Biochemist: The target is a PilZ domain-containing protein from Desulfuromonadia: MTTRVVRGQERKSRRLKARFGVEDLSRIAFLGNASVAGAWVITGQPERVGTLLRLCIYLPDGEEVLVRGRVQWAKKIPPNLIRLSKNAGMGIKFTRFESGLSLFSDYLATLRF

The starting antibody Fv, numbered sequentially along each chain, is: VH: QVQLVQSGAEVKKPGSSVKVSCKASGGSYYNPLISWVRQAPGQGLEWMGWITIVTGNTNYAQKFQGRVIITADESSNTAYMELNSLKSEDTAVYYCAKRIPEESNSDGTSHNRPLGIWGQGTMVTVSS VL: DIVLTQTPLSLPVSLGDQASISCRSSQSLLHSNGDENLHWYLQKPGQSPKLLIYKVSNRFSGVPDRFSGSGSGTDFTLKISRVEAEDLGVYFCSQVSPNQRVTFGAGTKLELK

Structure prediction before any mutation:
Amino acid sequence: MTTRVVRGQERKSRRLKARFGVEDLSRIAFLGNASVAGAWVITGQPERVGTLLRLCIYLPDGEEVLVRGRVQWAKKIPPNLIRLSKNAGMGIKFTRFESGLSLFSDYLATLRF
Amino acid sequence: QVQLVQSGAEVKKPGSSVKVSCKASGGSYYNPLISWVRQAPGQGLEWMGWITIVTGNTNYAQKFQGRVIITADESSNTAYMELNSLKSEDTAVYYCAKRIPEESNSDGTSHNRPLGIWGQGTMVTVSS
Amino acid sequence: DIVLTQTPLSLPVSLGDQASISCRSSQSLLHSNGDENLHWYLQKPGQSPKLLIYKVSNRFSGVPDRFSGSGSGTDFTLKISRVEAEDLGVYFCSQVSPNQRVTFGAGTKLELK
Repeated sequence: MTTRVVRGQERKSRRLKARFGVEDLSRIAFLGNASVAGAWVITGQPERVGTLLRLCIYLPDGEEVLVRGRVQWAKKIPPNLIRLSKNAGMGIKFTRFESGLSLFSDYLATLRF
Repeated sequence: QVQLVQSGAEVKKPGSSVKVSCKASGGSYYNPLISWVRQAPGQGLEWMGWITIVTGNTNYAQKFQGRVIITADESSNTAYMELNSLKSEDTAVYYCAKRIPEESNSDGTSHNRPLGIWGQGTMVTVSS
Repeated sequence: DIVLTQTPLSLPVSLGDQASISCRSSQSLLHSNGDENLHWYLQKPGQSPKLLIYKVSNRFSGVPDRFSGSGSGTDFTLKISRVEAEDLGVYFCSQVSPNQRVTFGAGTKLELK
């Protein structure tokens, strides 16, 4: 599920932003699909399949979601194809919400209308 | 250990603009949502809006919509509040403030945490 | 936005007195998850506000136990069991609503008779 925010006359899509990493949340990316079960992290430098990551997902209302997940798939795009980044990144299966599960679920429900 | 350090006092003429900075330092918190709150001399506290430094998302109090611009520089972990078309009633101390940390394993439907960390305040005086 | 009404606006006391400050909201602050996001601050002259009580009754770190909060729904109270000189200043109630919007009461000045 794409978590896009659309403002009236703007023609570009907006996705949820997240920080992530193994320990320190040092990396940042936009998310593609997202659900309470997992998310697509859009990045040209995915982590290896099986890596356990921590993510901080920023909701538009100023709330945040802290979740741990494991890389299920990874696809790196060569630099010369970077404009095709729609498929680049990694799929994360969420294993444990540290906080914000109900907030995330409620937000995602608003997108199904 | 998180500290919010604000820029120094300013004296402005009516009709001009002011831009106050708020640098977050210390700690390892990666999503500072920074609120701006002002207080005119002898008056109460008035929330102006917030920004999430990482995303640039903002929310403004209706009273200030159209006059306030809150921005951020993620690389320096700094938020800015700019107030335009200044009037004498904009004379106030301007605070930045940050929410207390989220408790581990908390899963409320709302994380409406109070502002627990405050900058030292920036006096802005608007006089002709 | 939610309006918070504090009474009294000025509260003259002697040291050692019990003090009681009321905050009334324009609508119920009871969230469906059982939380009430009503908070109390003390501002001493020349200082930034300092958090005293969060979520009605929880003392923030370092706050003496002579401070207590109570109430529910629309009516909330801060009590000081024995006022000390360092307790003088202005007390604000505050609420945080959805989208992290904040409102404050007008304040109650605790001052010596």

Structural biologist: Every structure and every effect on binding here is a computational prediction, not a measurement.

Biochemist: What does heavy-chain T55D do in the first trial?

Structural biologist: It is predicted to bind worse, so the starting design remains the current lead. The threonine, in CDR-H2, rests against target K17 and Y58. With aspartate, the antibody cannot be placed reliably. A charge may suit that surface poorly, despite the nearby lysine.

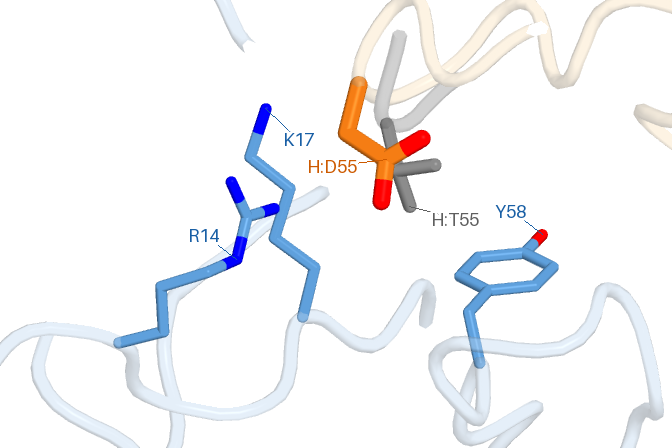
Heavy-chain T55D, with the old side chain gray, the new one orange, and target R14, K17 and Y58 blue. Each close-up shows one of several predicted models, with close polar atoms joined by dashes; the text counts only contacts that most of the models share.

Biochemist: What about heavy-chain T52M + S110H?

Structural biologist: Computed binding goes up, and this becomes the current lead. In CDR-H2, threonine only grazes target Y58 and G62, whereas the longer methionine packs against both. In CDR-H3, position 110 loses its faint contact with target E63 and L103, and elsewhere heavy-chain N31 loosens from target E64. Methionine's packing plausibly explains the gain, though neither replacement is tested alone.

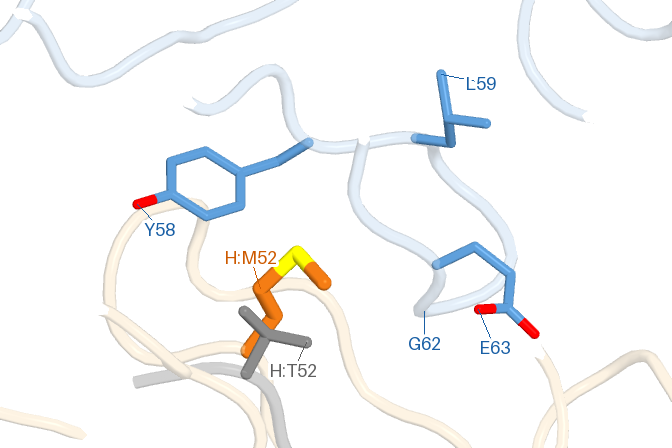
Heavy-chain T52M beside target Y58, L59, G62 and E63.

Biochemist: How does heavy-chain S106N + T109L fare?

Structural biologist: It is expected to hurt. The serine brushes target E98 and S99, while neither new CDR-H3 residue holds a steady contact. Heavy-chain E74 gains a salt bridge to target K17, and heavy-chain H110 a hydrogen bond to target S99, so the contacts don't readily explain the decline.

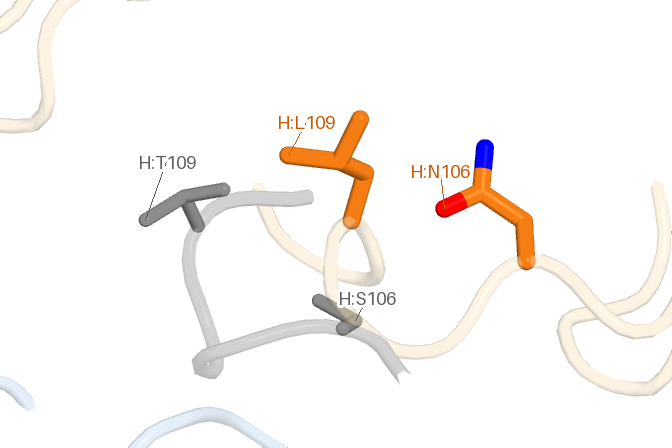
Heavy-chain S106N + T109L, with the old binder laid onto the new pose and no target residue close enough to draw.

Biochemist: And heavy-chain R99M + H111S, in the same loop?

Structural biologist: Computed binding drops sharply. The arginine forms salt bridges with target E63 and E64 and hydrogen-bonds to the backbone of target G62, while the histidine lies against E63. The variant has no dependable pose. Removing a positive charge from this acidic patch is a likely cause, though both replacements may contribute.

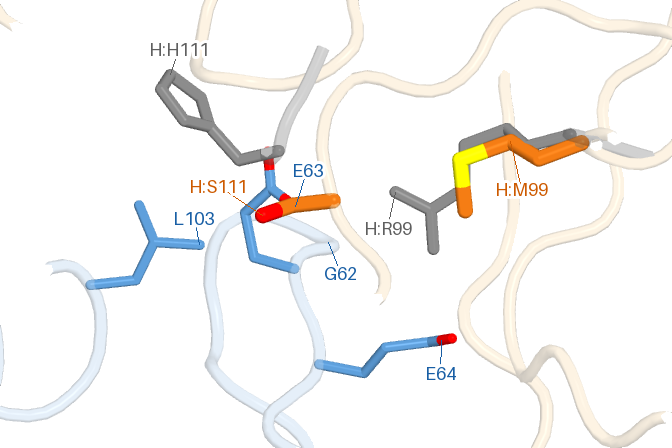
Heavy-chain R99M + H111S laid onto the earlier pose, with target G62, E63, E64 and L103.

Biochemist: What happens with heavy-chain N31R + M52F?

Structural biologist: It is predicted to bind far worse. The CDR-H1 asparagine only skims target E64, and the methionine fits against target Y58 and G62. No convincing pose emerges afterward. The bulkier side chains may crowd the site, outweighing any attraction between arginine and glutamate.

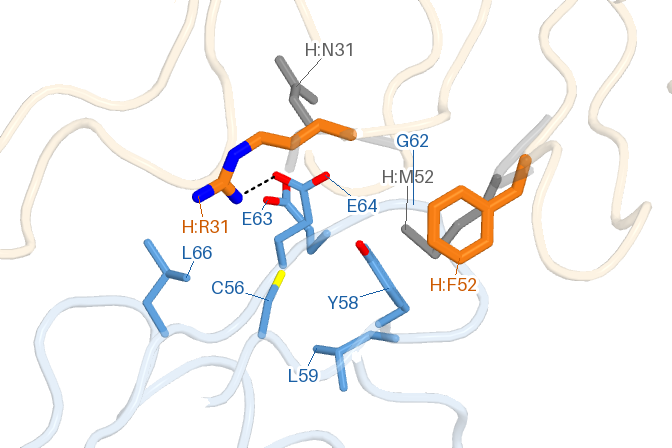
Heavy-chain N31R + M52F near target Y58, G62, E63 and E64.

Biochemist: Does heavy-chain Y30F + D107S change anything?

Structural biologist: Computed binding stays about level, so neither is kept. In the current lead, this CDR-H1 tyrosine lightly touches target L25, C56, Y58 and E64; phenylalanine settles against target L25, C56 and L66. Meanwhile, CDR-H3 position 107 loses a backbone hydrogen bond to target S102. The gain and loss may cancel.

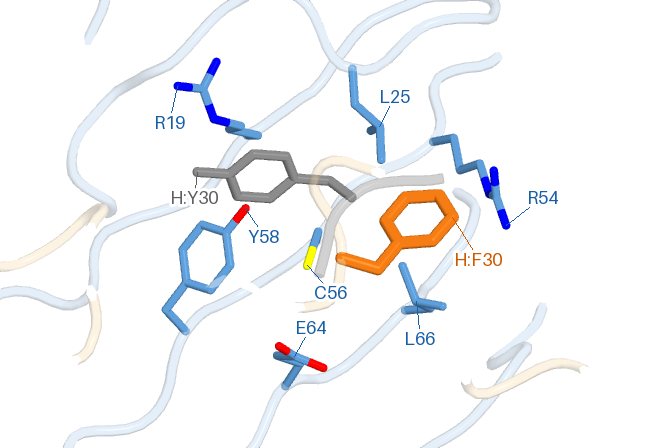
Heavy-chain Y30F among target L25, C56, Y58 and L66.

Biochemist: What of heavy-chain N105E + light-chain N99R?

Structural biologist: It is predicted to bind about as well, and the current lead stands. The CDR-L3 arginine firms up a marginal contact with target D61 and adds a backbone hydrogen bond to target E63. However, the CDR-H3 glutamate puts negative charge near target E98, which the asparagine merely brushed, possibly offsetting that. Heavy-chain E74 also switches its salt bridge from target R19 to K17.

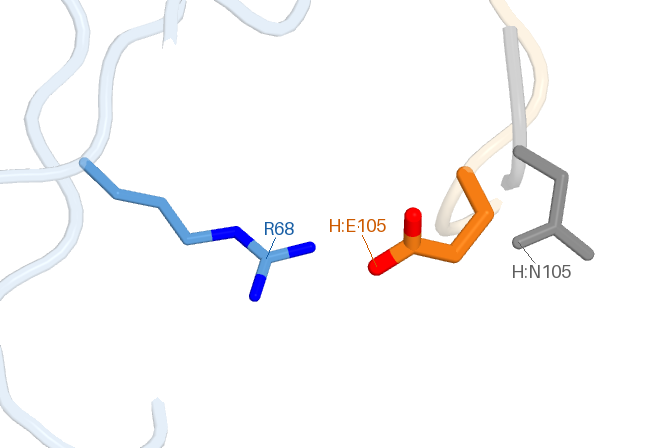
Heavy-chain N105E with target R68, the old binder laid onto the new pose.

Biochemist: How about heavy-chain Y30D + R99N?

Structural biologist: That is expected to hurt badly. The model finds no reliable arrangement for the complex. Asparagine cannot reproduce the arginine's salt bridges to target E63 and E64, and aspartate would bring negative charge toward target L25 and E64. Either could be damaging.

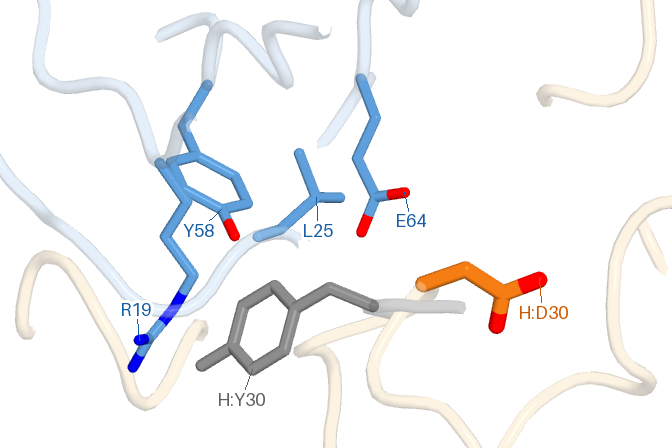
Heavy-chain Y30D with target R19, L25, Y58 and E64.

Biochemist: And heavy-chain Y30I?

Structural biologist: It is predicted to bind far better and becomes the current lead. The tyrosine's glancing contacts give way to isoleucine packing against target L25 and L66, although heavy-chain V54 loses its packing against target K17. This replacement comes alone, so it earns the credit. A compact, branched hydrophobic side chain seems to fit those leucines well.

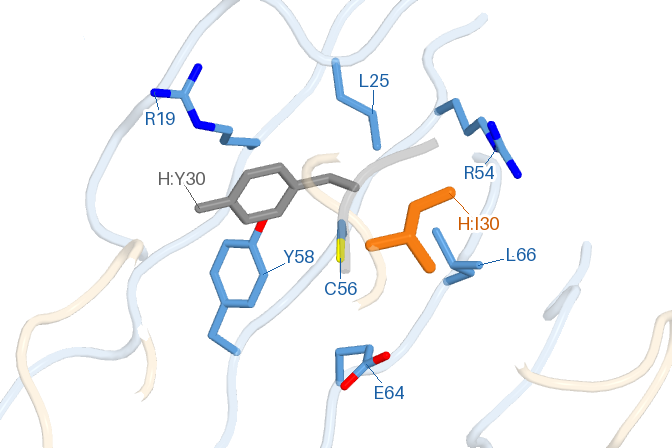
Heavy-chain Y30I among target L25, C56, Y58 and L66.

Biochemist: What does heavy-chain Y29K + G108A do?

Structural biologist: Computed binding goes down. This CDR-H1 tyrosine lies against target R19 and L25, with a backbone hydrogen bond to target Y58. Lysine keeps that bond and the R19 contact, but loses L25 and brings like charges together, probably at a cost. The CDR-H3 alanine, like the glycine, hardly reaches the target, and heavy-chain T55 slips off target Y58.

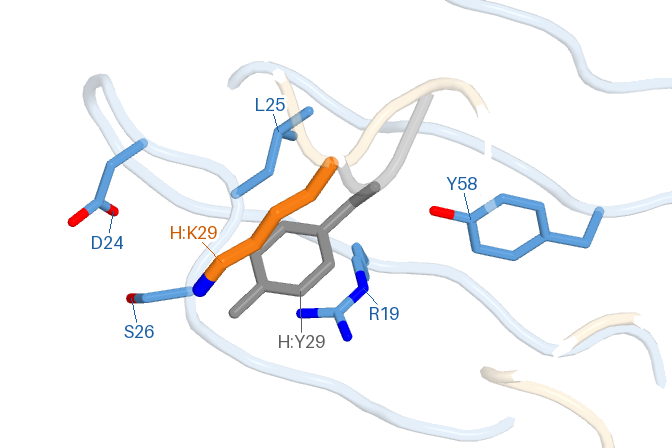
Heavy-chain Y29K beside target R19, L25 and Y58.

Biochemist: How does heavy-chain M52L + D107N compare?

Structural biologist: It is predicted to bind much worse. Leucine keeps contact with target Y58 but loses G62, while position 107 trades a faint touch on target L101 for one on E98. Target K17 gains contacts, but heavy-chain R99 loses its salt bridge to target E63, and heavy-chain Y29 and T55 lose some packing. Branched leucine may fit less well than flexible methionine, though its effect isn't isolated.

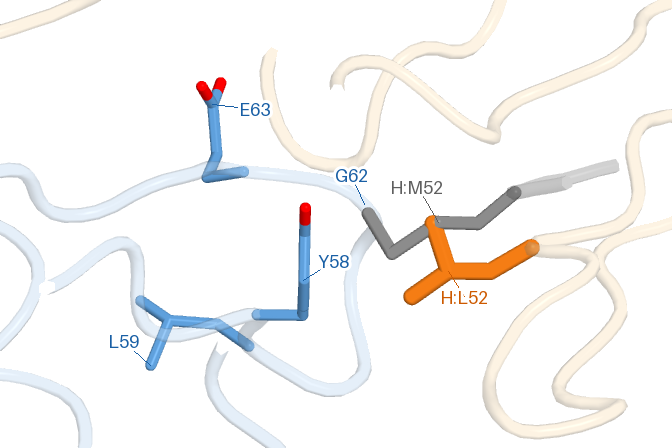
Heavy-chain M52L with target Y58, L59, G62 and E63.

Biochemist: What comes of heavy-chain Y29R + T55Y?

Structural biologist: The pair is expected to hurt. The new tyrosine spreads across target R14, L16, K17, Y58 and P60, hydrogen-bonding to the target backbone. But the arginine holds none of the old tyrosine's contacts, and the pose shifts. Heavy-chain I30 leaves target L25 and L66, and heavy-chain M52 slides from target Y58 to L59 and P60. The new contacts apparently cannot repay those losses.

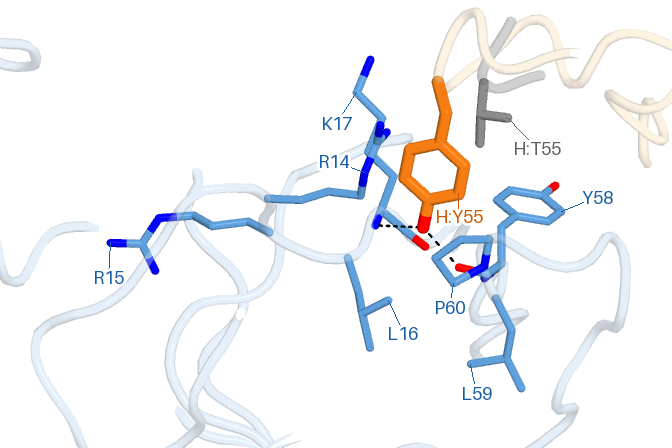
Heavy-chain T55Y with target R14, L16, K17, Y58 and P60.

Biochemist: And heavy-chain G108M?

Structural biologist: Computed binding is essentially unchanged, so glycine stays. It skims target S99 and G100, and methionine only skims target S102. The added bulk seems to find nothing to fill.

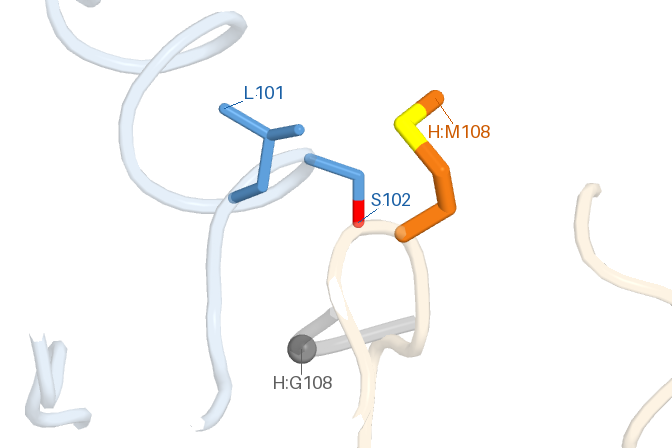
Heavy-chain G108M near target L101 and S102, the old binder laid onto the new pose.

Biochemist: What about heavy-chain M52Y + R99N?

Structural biologist: Computed binding falls steeply. There is no trustworthy pose to inspect. Tyrosine may be too large for methionine's place against target Y58 and G62, and asparagine again removes the charge that pairs with target E63 and E64.

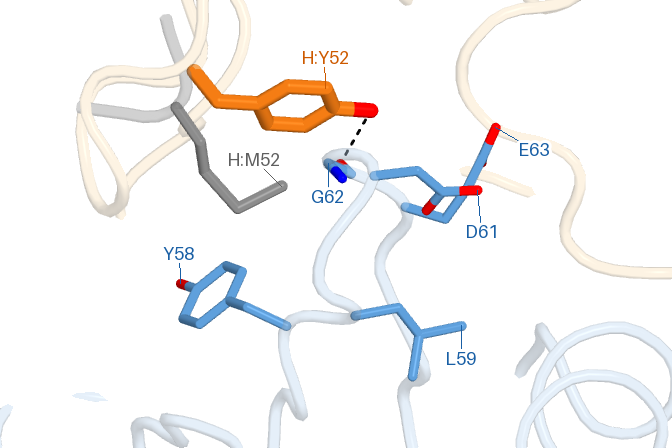
Heavy-chain M52Y near target Y58, D61, G62 and E63.

Biochemist: How does heavy-chain Y29T do?

Structural biologist: It is predicted to bind far worse. Threonine retains neither the packing against target R19 and L25 nor the backbone hydrogen bond to target Y58. As a lone replacement, it suggests that the aromatic ring's reach helps seat CDR-H1.

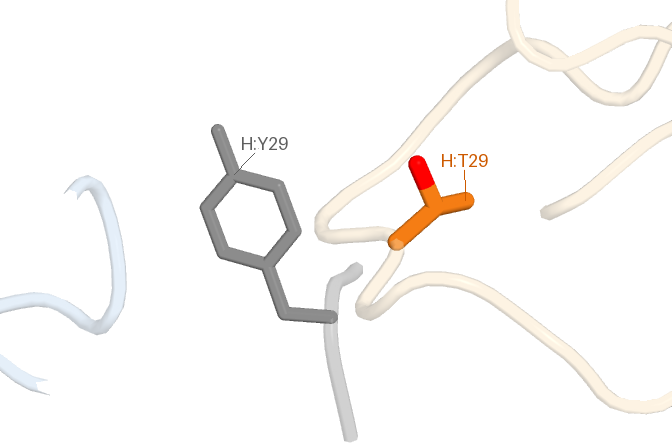
Heavy-chain Y29T, with the old binder laid onto the new pose and no target residue near enough to show.

Biochemist: What happens with heavy-chain H111G + light-chain P98R?

Structural biologist: It is expected to help, and becomes the current lead. The histidine only grazes target E63 and L103, while glycine makes a backbone hydrogen bond to E63, as histidine did in the starting design. In CDR-L3, proline has no stable contact, whereas arginine lightly touches target D61, E63 and D106. Backbone flexibility and complementary charge could both contribute, but the trial cannot separate them.

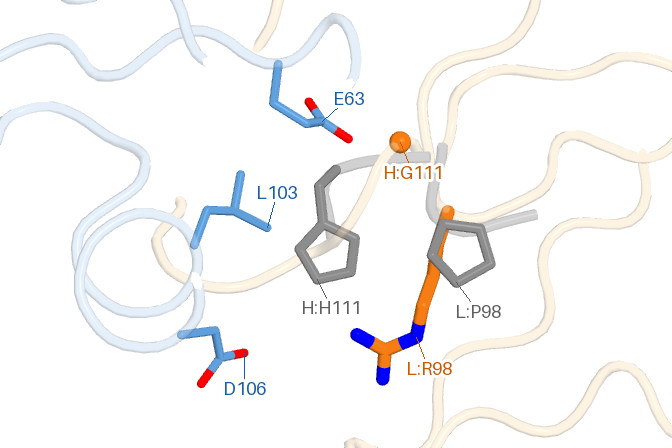
Heavy-chain H111G + light-chain P98R with target E63, L103 and D106.

Biochemist: Which design is best overall?

Structural biologist: The one carrying heavy-chain Y30I + T52M + S110H + H111G and light-chain P98R. It is predicted to bind far better than the start, with moderate confidence in the modelled interface: VH: QVQLVQSGAEVKKPGSSVKVSCKASGGSYINPLISWVRQAPGQGLEWMGWIMIVTGNTNYAQKFQGRVIITADESSNTAYMELNSLKSEDTAVYYCAKRIPEESNSDGTHGNRPLGIWGQGTMVTVSS VL: DIVLTQTPLSLPVSLGDQASISCRSSQSLLHSNGDENLHWYLQKPGQSPKLLIYKVSNRFSGVPDRFSGSGSGTDFTLKISRVEAEDLGVYFCSQVSRNQRVTFGAGTKLELK

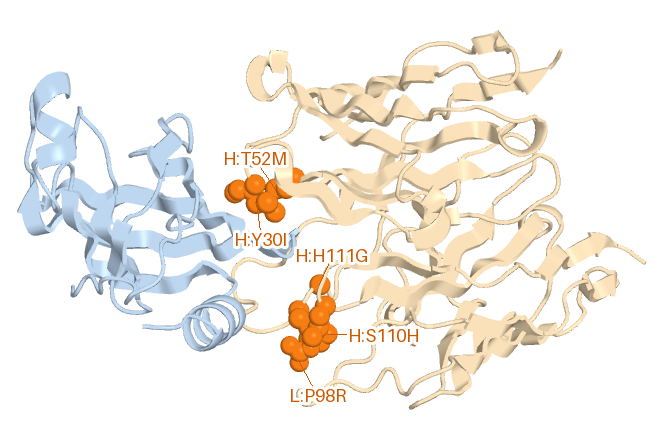
The whole final complex, with the target pale blue, the binder pale orange and side chains that differ from the start as orange spheres.

Biochemist: So what does this target want from a binder?

Structural biologist: The predictions favor closely fitted packing around target L25, Y58 and L66. On the heavy chain, that means tyrosine at 29 against target R19 and L25, a compact hydrophobe such as isoleucine at 30, and flexible methionine at 52 spanning target Y58 and G62. Heavy-chain V54 and T55 cover target K17 and Y58, while framework E74 pairs with target R19.

They also favor positive charge and hydrogen bonds along the target's acidic stretch from D61 to E64. Heavy-chain R99 and R113 supply salt bridges, heavy-chain G111 and light-chain Q100 hydrogen-bond to target E63, and heavy-chain L33 and W50 cover target G62.

The clearest things to avoid are threonine at heavy-chain 29 and aspartate at 55. Paired replacements argue, less directly, against positive charge at heavy-chain 29, negative charge at 30, leucine or aromatic rings at 52, and losing arginine at 99. Replacements across heavy-chain 105 to 109 bring no predicted gain, and extra contacts are not expected to help if they unseat CDR-H1.